Scientist: The target is a nucleotidyltransferase domain-containing protein from Thermodesulfovibrio. Its site spans helices, loops and an exposed strand, and the binder is a 94-residue miniprotein.

Target sequence: MKKIRGYKKKYMKIIEQLKNLCLNYYKDRLIAVVVFGSVAKGMFSPVSDVDLLIILKNRKSQYREYSDYYDNVESKISVGDLMVEINPIFKSIRELSIRIPYLWNTEFLILYDKENFFRDFLKKLQEFKEKFLVFHTNPFDYIKVLNDKQGTF

Starting binder: DLIVFIGKDGRAKLPDGDSDPTPIPEEELEEDIRLVFEELRNHAENPTSPLRVREFSKFIRNFSLKWKRQWPDYPEYVAALDELIRIAEWFLSQ

The two are predicted to dock like this:
Amino acid sequence: MKKIRGYKKKYMKIIEQLKNLCLNYYKDRLIAVVVFGSVAKGMFSPVSDVDLLIILKNRKSQYREYSDYYDNVESKISVGDLMVEINPIFKSIRELSIRIPYLWNTEFLILYDKENFFRDFLKKLQEFKEKFLVFHTNPFDYIKVLNDKQGTF
Amino acid sequence: DLIVFIGKDGRAKLPDGDSDPTPIPEEELEEDIRLVFEELRNHAENPTSPLRVREFSKFIRNFSLKWKRQWPDYPEYVAALDELIRIAEWFLSQ
């Protein structure tokens, strides 16, 4: 219990550094920075990954974006002896889609959102989830995606 | 209707295990493969230079698996991506 609360403070410190470093490096290319996955759900264990969605006006190749992100953002984060794995995902504004499955079963912690771009996207995502996704927990966790071949889009 | 499984990581995944079907242009794949292999070659010739494959092993493995799923019918791409996966997994096992 106390270790979980102690990790929360360290993760929030990392998240604040990520926000500031992204703003400083990407400048006007940056459209949104969003944490999702376990940390966004409030799950702060010593092995929790930080799943990070970086939305850019335009993006370079995935390897170039990751290399530049590592050199200018991730490498500059400092939080004591906590070793945190960060999983960045780079999307241009054109690539962000309601049909990306990892967006369907997660919470979001919005660190930066230029002109409500991501908040407006979330409204569309929520409508899509309500219309076409049926979540099940029995016999295991799965999602039934209702057939869109019938022209319901 | 389609059944999408939720993996141990909590992510919804298509039946082939893909959680991000965003298409990546072929020209981008060719460039990124070339860049990674150029870095490998440079390190082999100058061992004091950075070996980004070691530092980026998880990213390179996941990236290579995603691209291989997108381009399964292109033998030269599949061969290059399989080699990157093998190298990345070797570093992850260290």

How do they fit together?

Colleague: The binder's first strand pairs with target Asp141 to Val145, while its second strand and following loop meet target Pro101 and Tyr102. Its helices lie against the target helix bearing Tyr63, Tyr66 and Tyr70. All structures and binding changes here are computed predictions, not measurements.

Scientist: Call the best design so far the reference. What does the binder replacement D20F do?

Colleague: It is predicted to be harmless, with no gain to keep. Asp20 forms a salt bridge with target Lys91 and rests against Tyr102, whereas phenylalanine only grazes that tyrosine. The bridge appears dispensable.

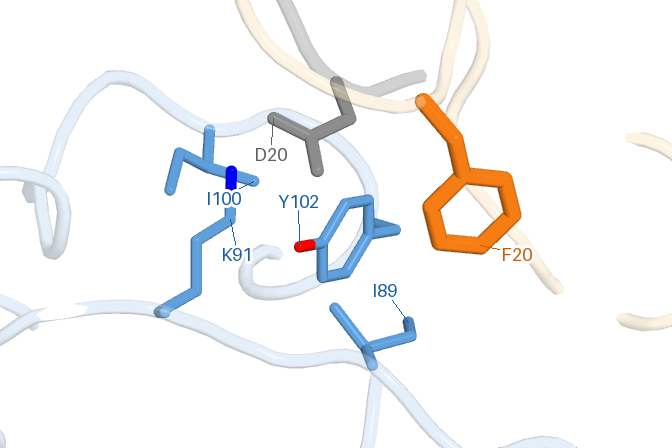
D20F with target Lys91 and Tyr102, showing the old side chain in gray, the new in orange and target residues in blue. Here and below, any dashes link polar atoms that lie close in one sampled model; a bond that most other predictions lack is treated as absent in the text.

Scientist: What about V4A?

Colleague: This design is expected to be a stronger binder and becomes the reference. In the first strand, alanine keeps valine's contact with target Trp104 and backbone hydrogen bond to Ile143, but loses Val145. Farther off, binder Arg52 and Glu55 gain contact with target Tyr70. The local contacts don't explain the improvement.

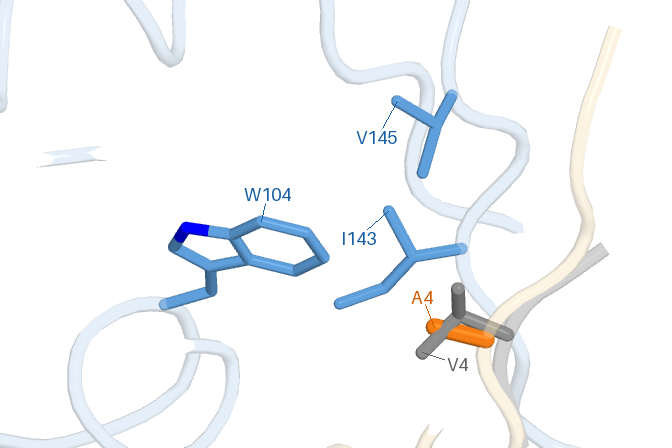
V4A beside target Trp104, Ile143 and Val145.

Scientist: And D20L+L35N?

Colleague: The pair is predicted to be very harmful. Binder position 20 loses target Lys91 and Tyr102, and position 35, in the first helix, loses target Tyr63 and Arg64. Since D20F tolerates losing the salt bridge, I suspect the missing hydrophobic Leu35, though neither replacement is isolated.

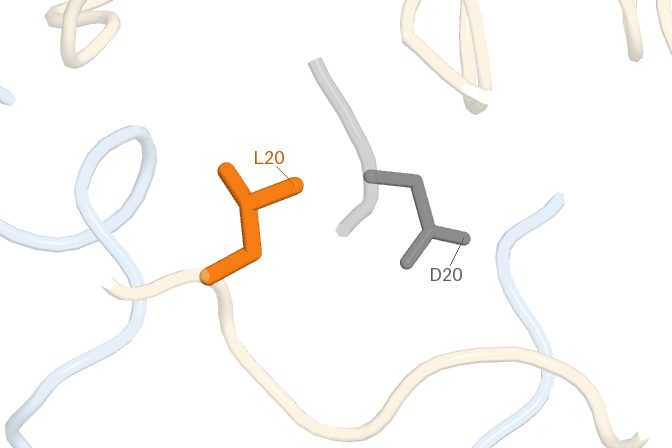
D20L, with the old binder superimposed on the new pose.

Scientist: How does I6S+F56H fare?

Colleague: Predicted binding is about the same, so the reference stays. Serine gives up Ile6's packing along the target strand and its backbone hydrogen bond to target Asp141. In the second helix, histidine keeps Phe56's contacts with target Tyr63, Tyr66 and Tyr70, losing Ser67. A similarly sized ring may be enough.

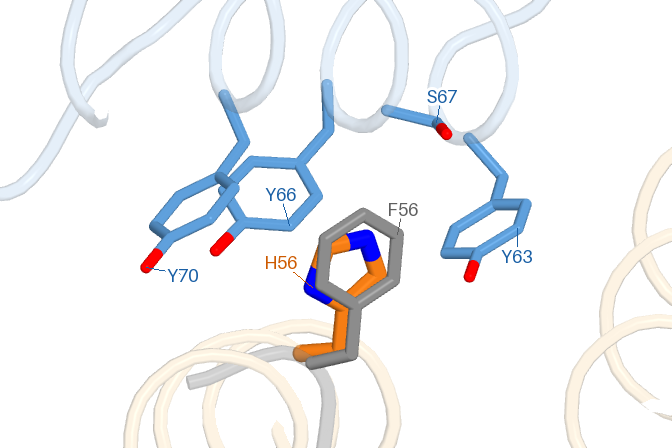
F56H among target Tyr63, Tyr66, Ser67 and Tyr70.

Scientist: What happens with L35G+F56Y?

Colleague: A much weaker binder is expected. Glycine trades Leu35's packing for a backbone hydrogen bond to target Tyr63, and binder Glu39 loses that tyrosine. Binder Tyr56 still meets the target tyrosines. Leu35 again looks important, and glycine tends to destabilize helices, but the added hydroxyl at 56 could also contribute.

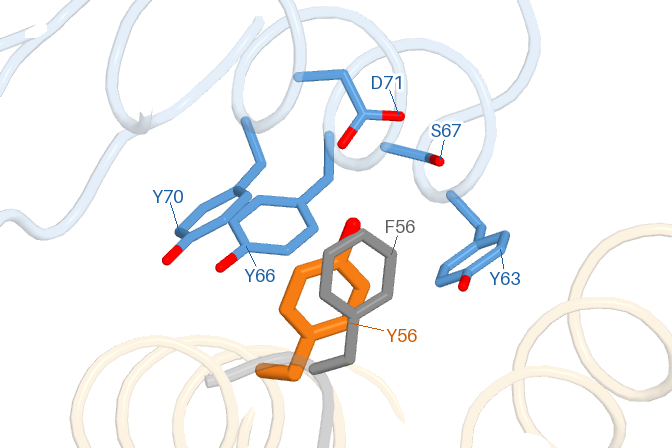
F56Y with target Tyr63, Tyr66, Tyr70 and Asp71.

Scientist: And F56W+F59M?

Colleague: This is predicted to be very harmful. Methionine retains Phe59's contacts with target Tyr63 and Tyr66. Tryptophan hydrogen-bonds to target Tyr63 and lies against it, but leaves Tyr66, Ser67 and Tyr70, while binder Glu39 loses its hold. The larger ring may fit poorly, although the replacements cannot be judged separately.

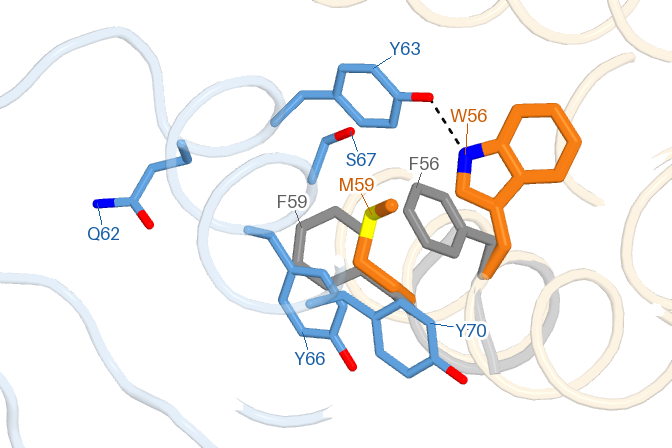
F56W+F59M near target Tyr63, Tyr66, Ser67 and Tyr70.

Scientist: What does V36M+E55R do?

Colleague: It is predicted to be helpful, and both replacements join V4A in the reference. Methionine touches target Tyr63, as valine does. Binder Glu55 sits near the like-charged target Glu74; arginine forms a salt bridge there, keeps target Tyr70 and reaches Glu85. Turning repulsion into attraction is a plausible cause, but Met36 may share the credit.

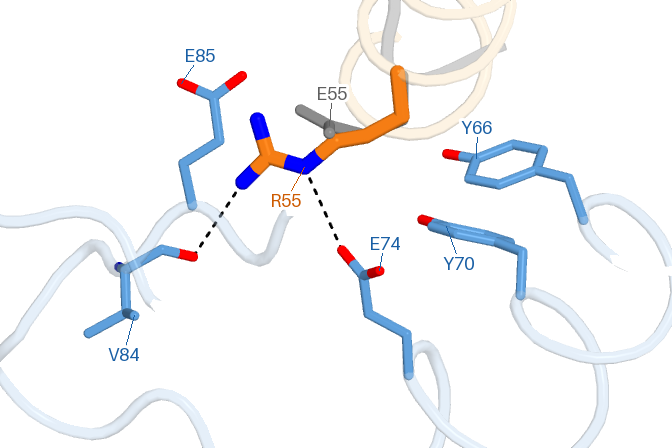
E55R with target Tyr70, Glu74 and Glu85.

Scientist: How about E39K?

Colleague: Little change in binding is predicted. Lysine loses glutamate's hydrogen bond to target Tyr63 but still leans on it from the first helix, suggesting that this bond is optional.

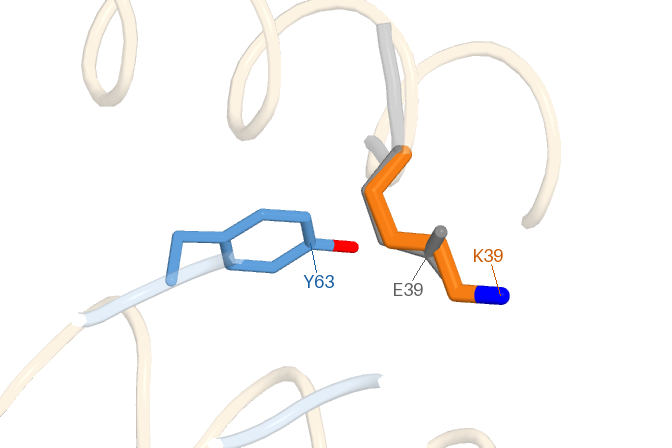
E39K beside target Tyr63.

Scientist: And P21V+E28L?

Colleague: That design is expected to be a weaker binder. In the loop, valine loses Pro21's contacts with target Ile100 and Pro101. In the first helix, leucine stays against target Ser61 but lacks Glu28's salt bridge to target Arg59 and hydrogen bond to the Gln62 backbone. Either replacement could be responsible.

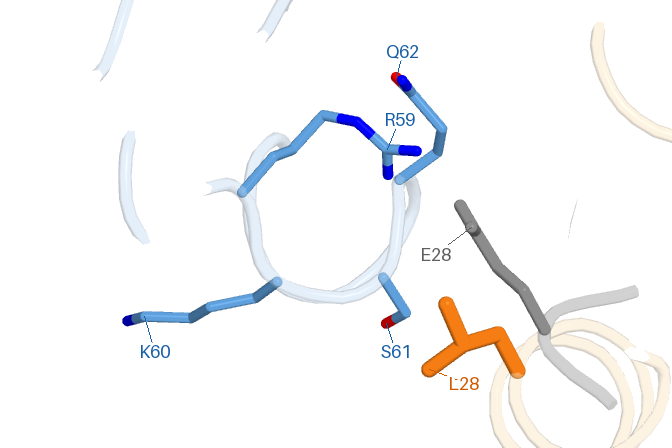
E28L near target Arg59, Ser61 and Gln62.

Scientist: What about E31L?

Colleague: The prediction is neutral. Glu31's salt bridge to target Arg64 gives way to glancing contact with Ser61 and Arg64, so this charge pair apparently adds little.

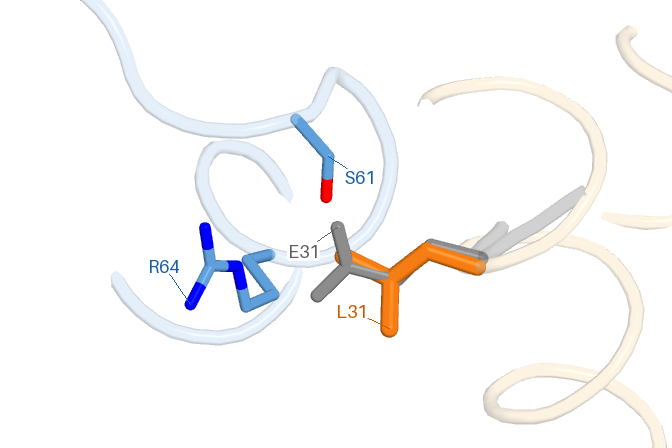
E31L with target Ser61 and Arg64.

Scientist: And E31L+F56M?

Colleague: Together they are predicted to be harmless, leaving the reference unchanged. The bridge to target Arg64 goes again. Met56 loses target Tyr63 but holds Tyr66, Ser67 and Tyr70, while binder Ile60 picks up Tyr63. Position 56 seems not to require a ring.

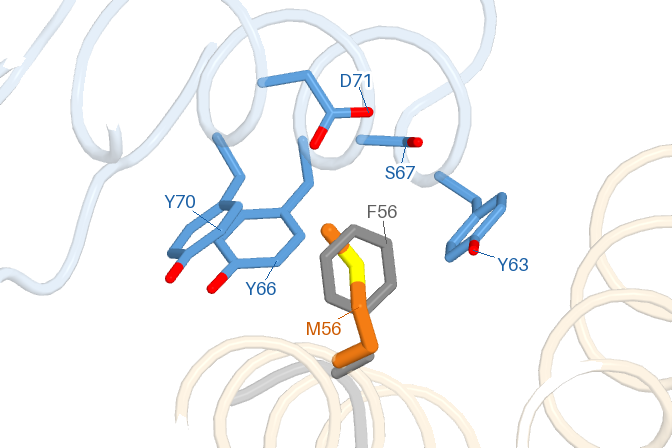
F56M among target Tyr63, Tyr66, Ser67 and Tyr70.

Scientist: What comes of F63Y in the binder?

Colleague: Binding is expected to stay similar. Binder Phe63, in the second helix, rests on target Gln62, which tyrosine only brushes. The hydroxyl brings no evident advantage.

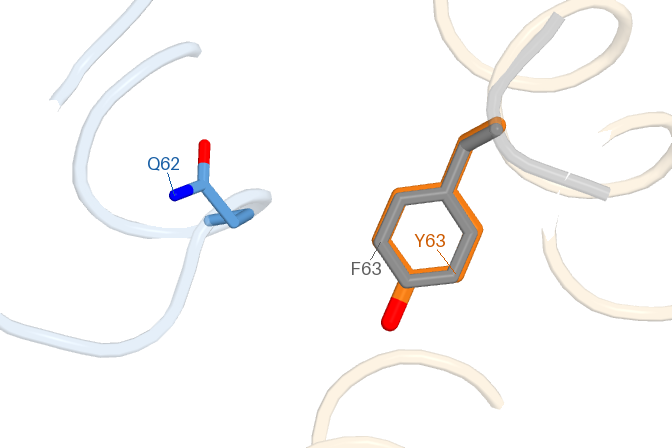
Binder F63Y beside target Gln62.

Scientist: How does E39D compare?

Colleague: It is predicted to be harmless, without improving on the reference. The shorter acid preserves both the hydrogen bond and the packing with target Tyr63.

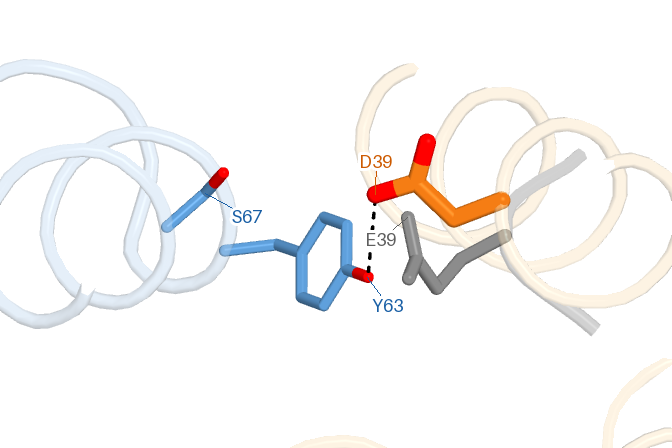
E39D with target Tyr63 and Ser67.

Scientist: What about the reversal, A4V?

Colleague: Predicted binding hardly moves, so Ala4 stays. Both residues touch target Trp104 and pair with the Ile143 backbone. Alanine's earlier advantage doesn't recur here, so it may depend on the surrounding sequence.

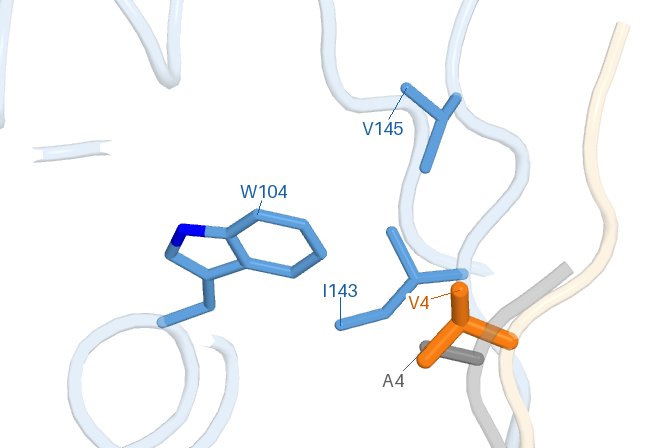
A4V beside target Trp104, Ile143 and Val145.

Scientist: And L51R?

Colleague: This design is expected to be neither stronger nor weaker. Leu51, in the second helix, skims target Tyr70, whereas arginine forms a salt bridge with target Glu74. Binder Arg55 already pairs with that glutamate, perhaps making another positive charge redundant.

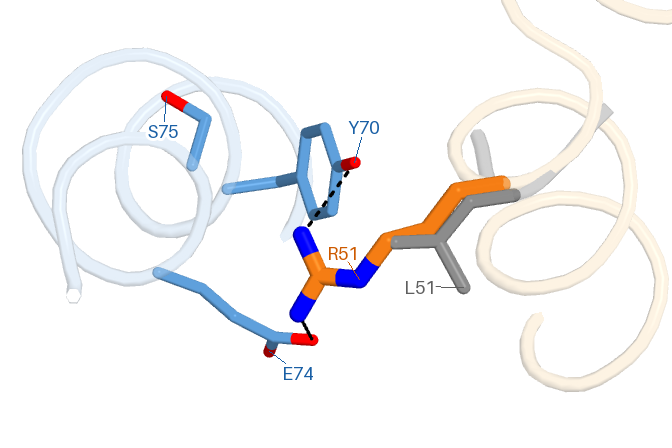
L51R near target Tyr70, Glu74 and Ser75.

Scientist: What does R11I+E31L do?

Colleague: It is predicted to be harmless and isn't carried forward. In the second strand, isoleucine keeps Arg11's contact with target Tyr102 but loses the salt bridge to target Asp51. Leu31 again drops the bridge to target Arg64. Neither seems essential, though a new bridge from binder Arg55 to target Glu85 may compensate.

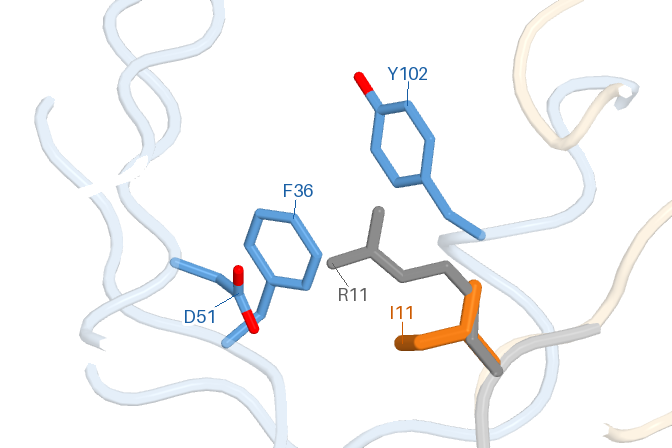
R11I with target Phe36, Asp51 and Tyr102.

Scientist: Which design is best overall?

Colleague: V4A+V36M+E55R. It is expected to be a much stronger binder than the start, and its interface is modelled with confidence.

Final binder: DLIAFIGKDGRAKLPDGDSDPTPIPEEELEEDIRLMFEELRNHAENPTSPLRVRRFSKFIRNFSLKWKRQWPDYPEYVAALDELIRIAEWFLSQ

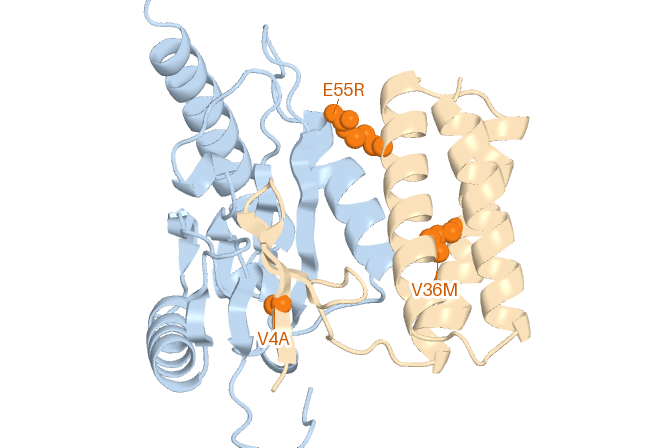
The final complex, with the target pale blue, the binder pale orange and the side chains of V4A+V36M+E55R as orange spheres.

Scientist: So what does this target want from a binder?

Colleague: The predictions favor hydrophobic cover for target Tyr63, Tyr66 and Tyr70, supplied by binder Leu35, Met36, Phe56 and Phe59. Position 56 also accepts histidine or methionine in the combinations seen. They favor arginine at binder 55, facing target Glu74, at least alongside Met36.

The best design also pairs its first strand with the target's, with alanine or valine at position 4. Binder Pro21 covers target Ile100 and Pro101, and the binder acids Glu28 and Asp32 hydrogen-bond to the start of the target helix.

The predictions argue against small or polar residues at 35, larger rings at 56, and losing Pro21 and Glu28 together, although each warning rests on paired replacements. The salt bridges from binder positions 11, 20 and 31 appear more open to change.